Substitutions in a nanobody designed against a T9SS sorting domain

The target was a T9SS type A sorting domain-containing protein from Bacteroidales: MENQTTTSCFSVFPNPATNNIRIASPVRISKAHIVNTEGQIVKTMIVNDYNLEMNAKNLISGLYILQIYVSSELFIQRIIILN

The starting binder was this nanobody, numbered sequentially along its chain: QVQLVESGGGLVQPGGSLRLSCAASGFTVSSYNMAWFRQAPGKEREGVSWLLNIFSLTTYVDSVKDRFTISRHNANNTVYLQMNMLKPEDTAIYYCAAINGDSTYLRRRSFDYWGQGTQVTVSS

Co-folded model of the target and the binder:
Amino acid sequence: MENQTTTSCFSVFPNPATNNIRIASPVRISKAHIVNTEGQIVKTMIVNDYNLEMNAKNLISGLYILQIYVSSELFIQRIIILN
Amino acid sequence: QVQLVESGGGLVQPGGSLRLSCAASGFTVSSYNMAWFRQAPGKEREGVSWLLNIFSLTTYVDSVKDRFTISRHNANNTVYLQMNMLKPEDTAIYYCAAINGDSTYLRRRSFDYWGQGTQVTVSS
């Protein structure tokens, strides 16, 4: 496992987002969730890739948490959806 | 200073249940991201479950989803891992870990505080 002590290796854009959220990772992503403020998973994508695009067009405007899994490791990112 | 103490491990038959406890001192568990990791013999320590400060979100790796439940009791500053339907593959030393609630990287190398671990053995 690579040590990440000072800088995030994940890139999540755009933020704020309107239709799509793109995730670029230095390591292969296995799964991603978009979770609302009530803790409900509103989008799930199971993948095996360094790059991921998630469709957000049906989500109401607001704050969400993006959860990105790499094997047994977790990265989270606050995202804002503007629709 | 900061201390995490796990308890509740033991020997259990396949299909059984155990509840692990992680008693924390030196900080408030609700202000931190809390996690359980495990390390099976000959393997690297890996994440199992997380309880985040933000929204009090809980999440799990797929291999334990719907069998394990992470929870927090703020009055006694303790985090729990309820483990049901245990399998031999769950045999490991289980570690409680903590990192500041603002942290976005929740992998093993990111966590600042660790307990000494508690052994869980699932065997007939």

All structures and binding outcomes below were computed, and none was measured.

Carrying p.Phe55Gly/p.Thr104Arg/p.Arg109Lys, the nanobody was predicted to bind far more weakly than the starting design. In CDR2, Phe55 had rested against target Asn36, Thr37, Leu63 and Ile65, a patch that glycine has no side chain to cover. In CDR3, Thr104 had lain against target Ile76 and shared a backbone hydrogen bond with it, while Arg109 only grazed target Glu2. The variant could not be placed reliably on the target, so its new contacts were unknown.

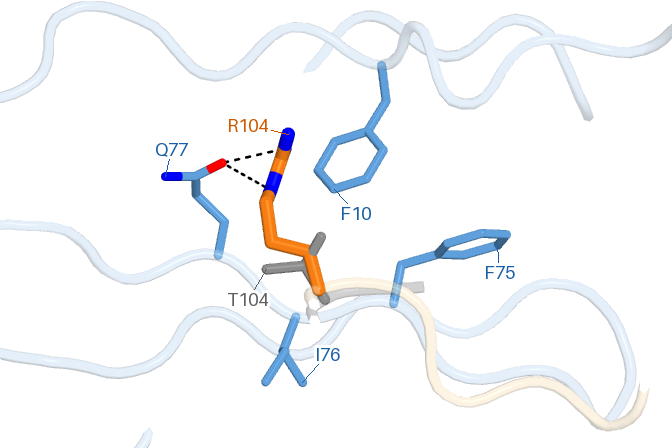
Binder p.Thr104Arg near target Phe75, Ile76 and Gln77, with the old side chain gray, the new one orange and target residues blue. Here and below, any dashes link polar atoms that lie close in one sampled model; the description keeps to bonds found in a majority of the models.

In terms of predicted binding, p.Thr59Ile/p.Tyr105Glu/p.Leu106Glu made the binder far inferior to the starting design, and left it without a dependable pose. Isoleucine lacks the hydroxyl with which CDR2 Thr59 had hydrogen-bonded to target Tyr69. In CDR3, Tyr105 had touched target Phe10 and Phe75, and Leu106 target Leu74 and Ile76. Placing carboxylates against these nonpolar side chains was probably costly.

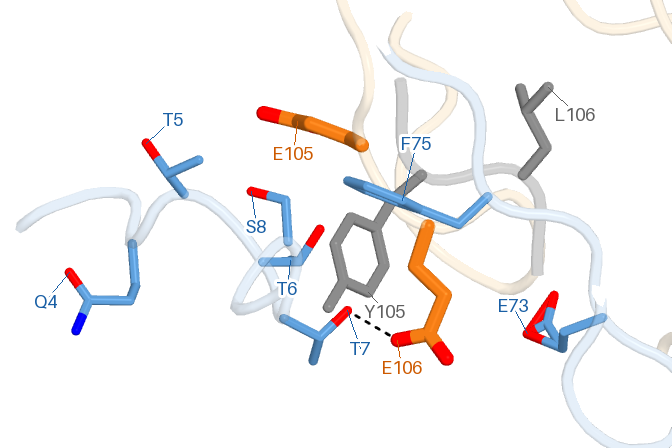
Binder p.Tyr105Glu/p.Leu106Glu near target Thr7, Glu73 and Phe75.

The p.Phe55Leu/p.Ser103Leu/p.Leu106Ile variant performed far worse in the prediction than the starting design. Ser103 in CDR3 had only brushed target Ile76. The other substitutions preserved hydrophobicity, yet no credible complex emerged. Shape may therefore have mattered: leucine lacks the flat ring of Phe55, and isoleucine branches next to the backbone, where Leu106 had hydrogen-bonded to target Leu74.

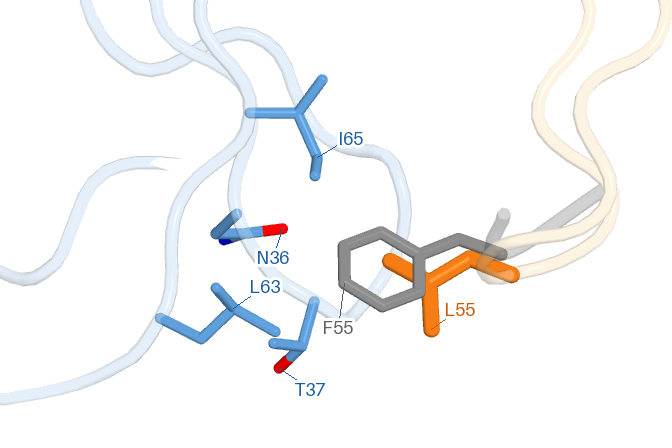
Binder p.Phe55Leu near target Asn36, Thr37, Leu63 and Ile65.

The p.Phe55Lys/p.Thr104Ser/p.Tyr105Phe variant was expected to bind much less tightly than the starting design. Its position on the target was uncertain. Serine removed a methyl group beside target Ile76, and phenylalanine a hydroxyl from the ring beside target Phe75. Lysine, bringing a charge toward target Leu63 and Ile65, was the most drastic change, although its effect was not isolated.

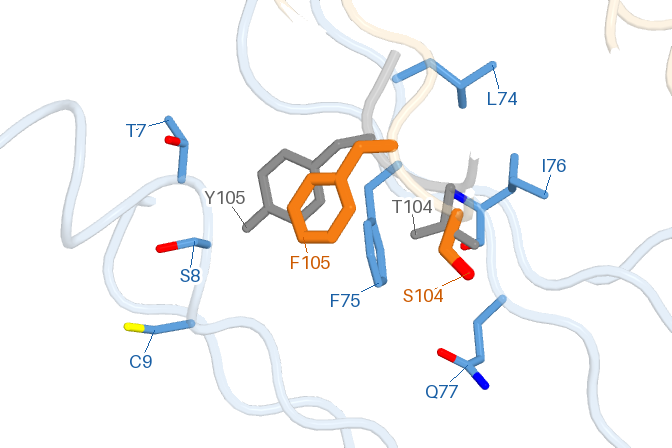
Binder p.Thr104Ser/p.Tyr105Phe near target Leu74, Phe75 and Ile76.

With p.Leu52Tyr/p.Phe55His/p.Tyr105Asp, the nanobody was predicted to be a weaker binder than the starting design, again with no trustworthy pose. Leu52 in CDR2 had touched target Ile76, where tyrosine would need more room. Histidine and aspartate replaced the binder's large aromatic rings with smaller, more polar groups, plausibly ill suited to target Leu63 and Phe75, respectively.

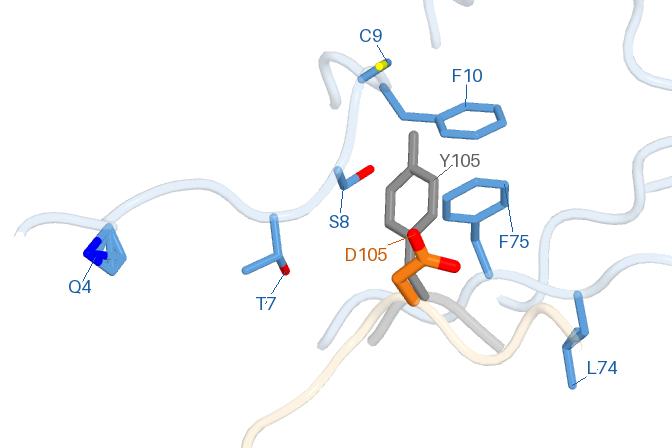
Binder p.Tyr105Asp near target Thr7, Phe10 and Phe75.

For modelled binding, p.Thr104Leu/p.Leu106Tyr/p.Ser110Leu left the binder far inferior to the starting design. Ser110 in CDR3 had made no lasting contact, but Thr104 and Leu106 had paired their backbones with target Ile76 and Leu74, as neighboring strands do in a sheet. These bulkier replacements might have obstructed that pairing, though no reliable complex was available to show it.

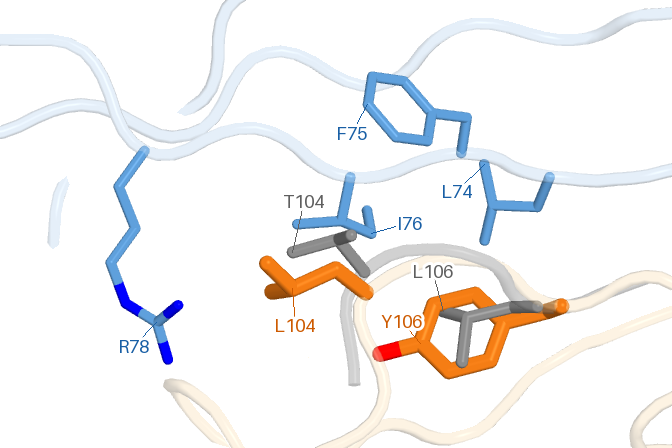
Binder p.Thr104Leu/p.Leu106Tyr near target Leu74, Ile76 and Arg78.

Against the target, the p.Leu106Ile/p.Arg107Gln variant was computed to perform far worse than the starting design, and its placement remained unresolved. Arg107 in CDR3 had formed a salt bridge with target Glu73, which neutral glutamine cannot do. Isoleucine again altered the branching beside target Leu74 and Ile76. Either substitution could have been responsible.

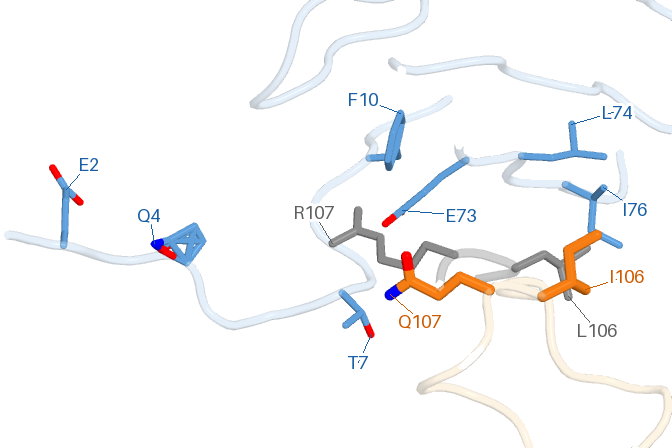
Binder p.Leu106Ile/p.Arg107Gln near target Glu73, Leu74 and Ile76.

The p.Thr59Glu/p.Tyr105Lys variant was predicted to hold the target much less tightly than the starting design. No convincing pose was found. A longer, charged side chain replaced the threonine bonded to target Tyr69, and a flexible amine replaced the ring against target Phe10 and Phe75, so both contacts may have suffered.

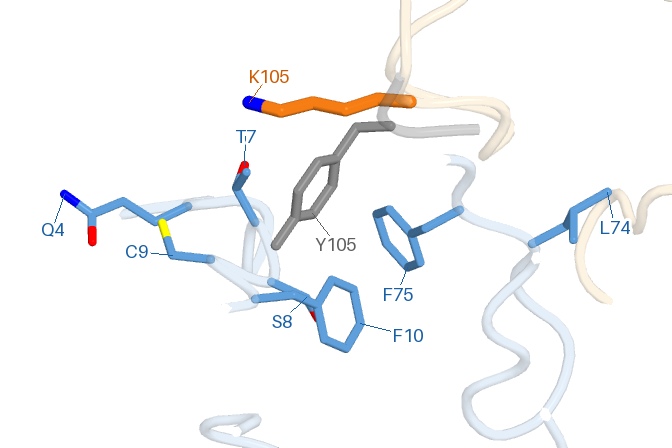
Binder p.Tyr105Lys near target Thr7, Phe10 and Phe75.

Carrying p.Leu57Asn/p.Asp102Arg/p.Thr104Asn, the nanobody was predicted to bind more strongly than the starting design. In CDR2, Asn57 gave up the leucine's contacts with target Val35 and Gly39, stayed against Ile65 and gained a hydrogen bond to Gln67. In CDR3, Asn104 kept the backbone bond and contact with target Ile76 and added a hydrogen bond to target Arg78. Arg102 merely skimmed that arginine, while Asp102 had made no steady contact. Short amides able to reach polar neighbors offered a plausible explanation, although credit could not be divided. All three substitutions were carried forward in what became the best design so far.

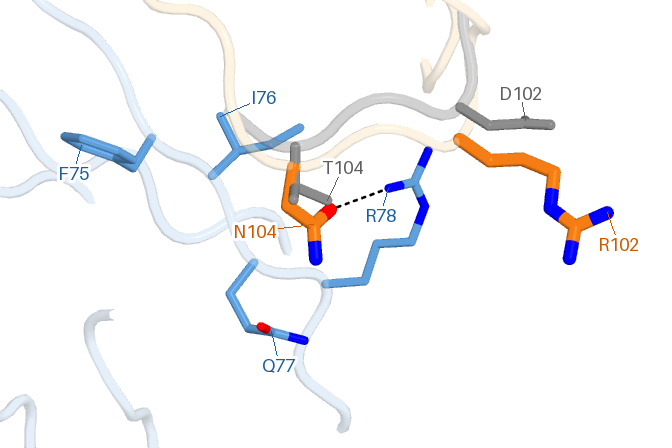
Binder p.Asp102Arg/p.Thr104Asn near target Ile76, Gln77 and Arg78.

In predicted binding, p.Arg107Asn/p.Arg108Ser made the binder superior to the best design so far. In that design, Arg107 had lain against target Glu73 and Phe75 without its original salt bridge. Asn107 stayed against Glu73 and hydrogen-bonded both to it and to the backbone of target Leu74, suggesting that a short amide fitted this strand well. CDR3 position 108 had no stable contact before or after, though an indirect effect remained possible. Both substitutions were kept, making this the best design so far.

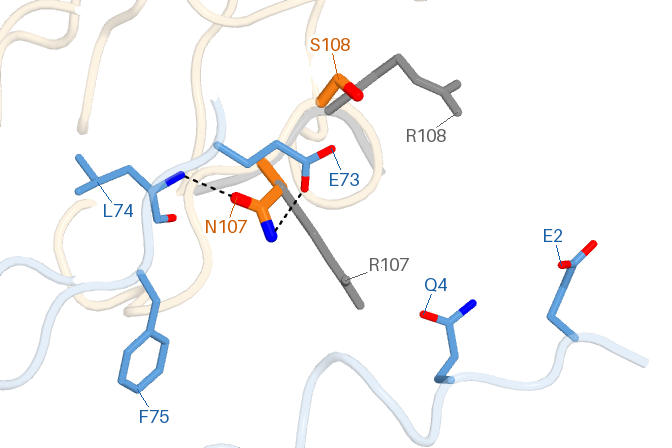
Binder p.Arg107Asn/p.Arg108Ser near target Glu73, Leu74 and Phe75.

The p.Phe55Gly/p.Tyr105Phe/p.Asn107Arg variant fared far worse in the modelling than the best design so far, with no dependable placement. Phe55 by then also touched target Tyr64, and Tyr105 lay against target Thr7 and Phe75. Stripping away the first ring, trimming the second and removing the amide bonded to target Glu73 and Leu74 probably weakened both binder loops at once.

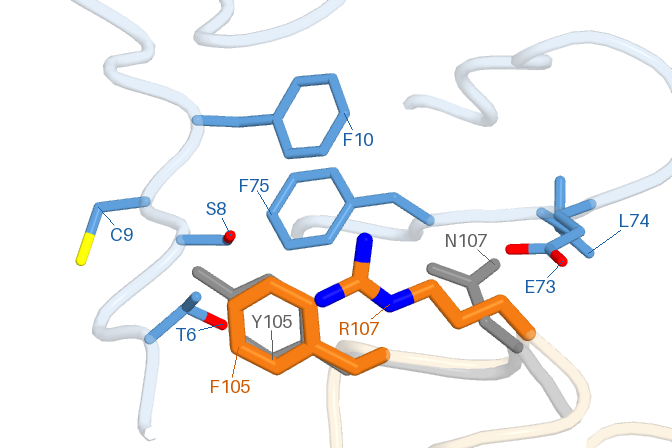
Binder p.Tyr105Phe/p.Asn107Arg near target Glu73, Leu74 and Phe75.

The p.Phe55Gly/p.Asn104Thr/p.Tyr105Asp variant was expected to bind far less tightly than the best design so far. It yielded no credible complex. Threonine removed the asparagine that reached target Arg78, but had been compatible with the starting pose, so losing the binder's two aromatic rings seemed the likelier cause.

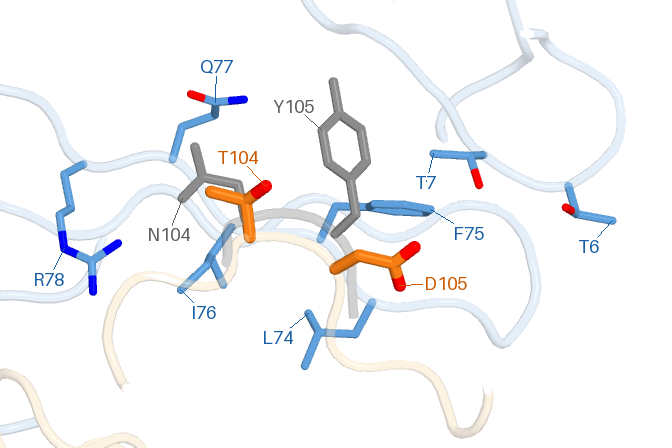
Binder p.Asn104Thr/p.Tyr105Asp near target Phe75, Ile76 and Arg78.

With p.Asn104Thr/p.Tyr105His/p.Leu106Tyr, the nanobody was predicted to be a much weaker binder than the best design so far, and could not be positioned reliably. These consecutive residues had run along target Leu74, Phe75 and Ile76. A lost amide, a smaller ring at binder position 105 and a bulky one at 106 may together have spoiled the fit.

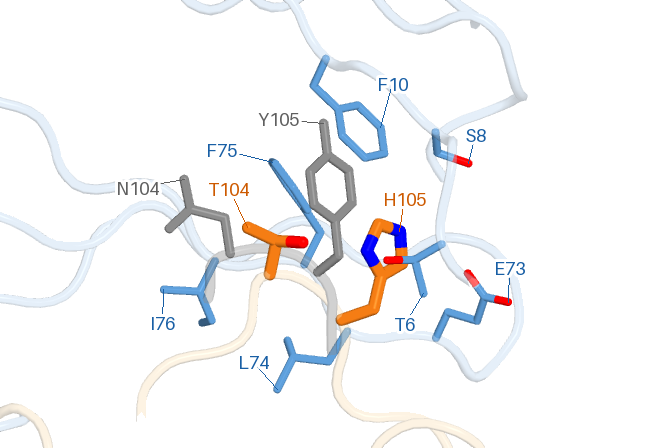
Binder p.Asn104Thr/p.Tyr105His near target Leu74, Phe75 and Ile76.

In computed binding, p.Phe55Ile/p.Tyr105Arg rendered the binder far inferior to the best design so far. The pose was again uncertain. Isoleucine, although nonpolar, might not have spanned the patch from target Asn36 to Ile65 as phenylalanine had, and arginine introduced a charge beside target Phe75.

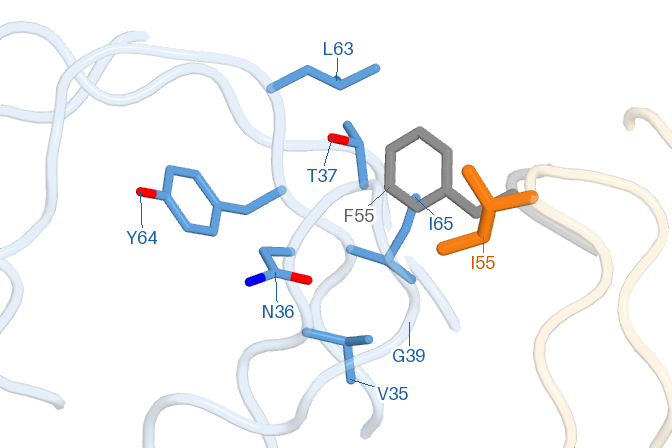
Binder p.Phe55Ile near target Asn36, Thr37, Leu63, Tyr64 and Ile65.

Against the target, the p.Leu52Val/p.Tyr105Phe variant was predicted to perform far worse than the best design so far. The binder shifted position. The shorter Val52 lost the leucine's contact with target Ile76, and Phe105 met target Ala24 instead of Thr7 and Phe75. Hydrogen bonds from the backbone of binder Gly101 to target Arg78, and from binder Asn107 to target Glu73, also disappeared. Two modest truncations thus appeared sufficient to unseat the interface.

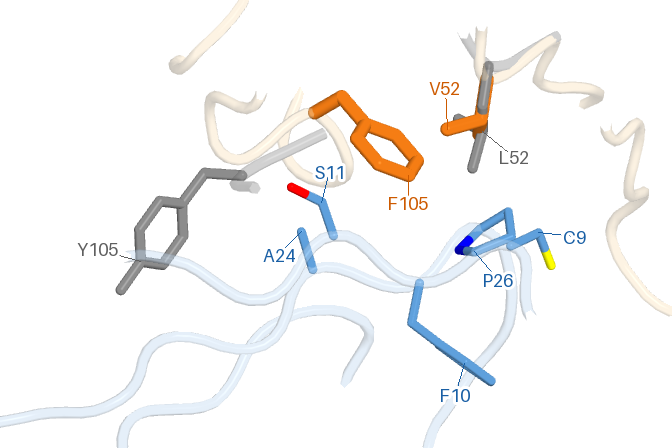
Binder p.Leu52Val/p.Tyr105Phe near target Phe10, Ala24 and Pro26, with the old binder laid onto the new pose.

The p.Trp50Lys/p.Thr59Asn/p.Tyr105Leu variant was modelled as binding much less tightly than the best design so far. In CDR2, Trp50 had rested on target Leu74, which Lys50 scarcely reached. Asn59 preserved the hydrogen bond to target Tyr69 and also touched Leu74. Leu105 retained target Phe75 but lost Thr7, and the binder's framework Val61 parted from target Ser72. Reduced coverage after removing two large rings was a reasonable explanation.

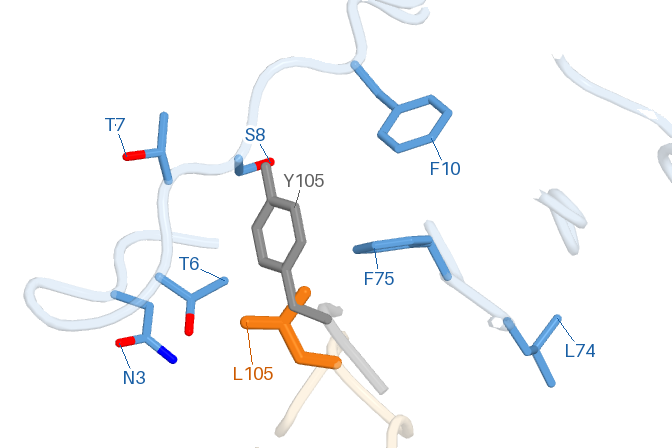
Binder p.Tyr105Leu near target Thr7, Leu74 and Phe75.

Carrying p.Asn57Leu/p.Tyr105Arg, the nanobody was predicted to bind more weakly than the best design so far. Leu57 regained target Val35 and Gly39 but lost Ile65 and the hydrogen bond to Gln67. Arg105 touched target Phe75 but not Thr7, and binder Phe55 lost contact with target Tyr64. A pose survived here with Arg105, hinting that Ile55 had contributed to the larger loss when those two were combined.

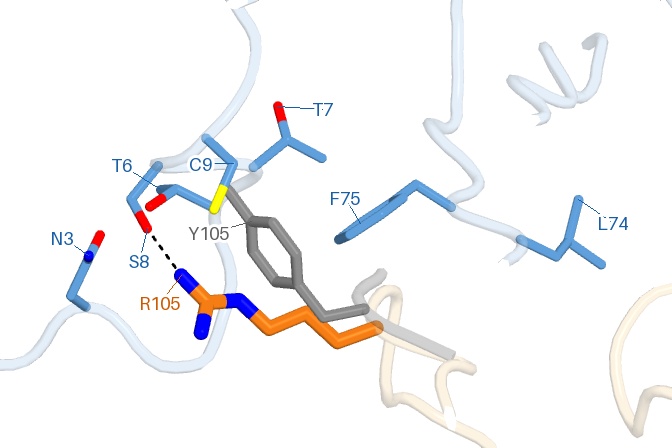
Binder p.Tyr105Arg near target Thr7, Leu74 and Phe75.

In terms of expected binding, p.Leu52Tyr/p.Arg109Lys left the binder far inferior to the best design so far, without a reliable pose. Tyrosine may have crowded target Ile76, against which Leu52 had fitted. Arg109 had by then formed a salt bridge with target Glu73, and lysine, despite its matching charge, is shorter and offers different hydrogen-bonding geometry. The two effects could not be separated.

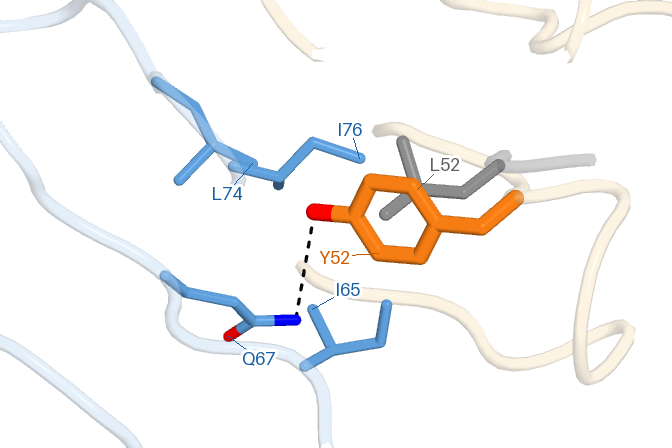
Binder p.Leu52Tyr near target Ile65, Gln67, Leu74 and Ile76.

The best design overall carried p.Leu57Asn/p.Asp102Arg/p.Thr104Asn/p.Arg107Asn/p.Arg108Ser and was predicted to bind far better than the starting design, with moderate confidence in its interface: QVQLVESGGGLVQPGGSLRLSCAASGFTVSSYNMAWFRQAPGKEREGVSWLLNIFSNTTYVDSVKDRFTISRHNANNTVYLQMNMLKPEDTAIYYCAAINGRSNYLNSRSFDYWGQGTQVTVSS

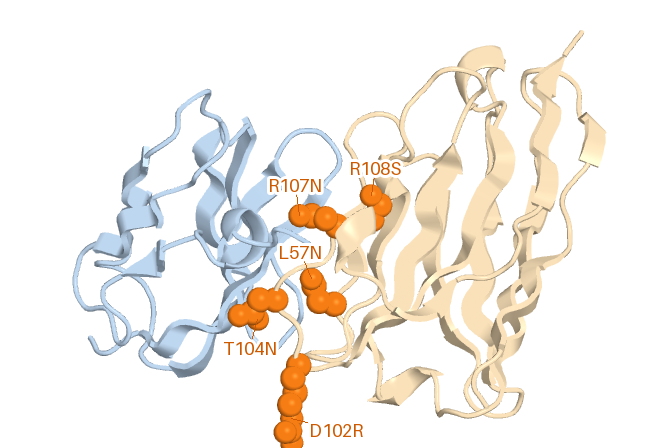
The final complex, with the target pale blue, the binder pale orange and side chains differing from the start as orange spheres.

The predictions favored a binder whose CDR3 paired with the target strand, through backbone bonds from Asn104 to target Ile76 and from Leu106 to target Leu74. Around this pairing, they favored nonpolar side chains of particular shapes: binder Trp50 on target Leu74, Leu52 on Ile76, Leu106 on both, Ile54 and Phe55 on the patch around Ile65, and Tyr105 against Thr7 and Phe75.

At the polar sites, the favored design placed asparagine at binder positions 57, 104 and 107, bonded respectively to target Gln67, Arg78, and Glu73 with the Leu74 backbone. It retained binder Thr59 against target Tyr69, and salt bridges joined binder Asp62 to target Lys31 and binder Arg109 to target Glu73.

The predictions argued against introducing charge at the nonpolar contacts, resizing binder Leu52, or replacing binder Phe55, Tyr105 or Leu106, even conservatively. Because every variant combined substitutions, these preferences remained inferences about individual positions.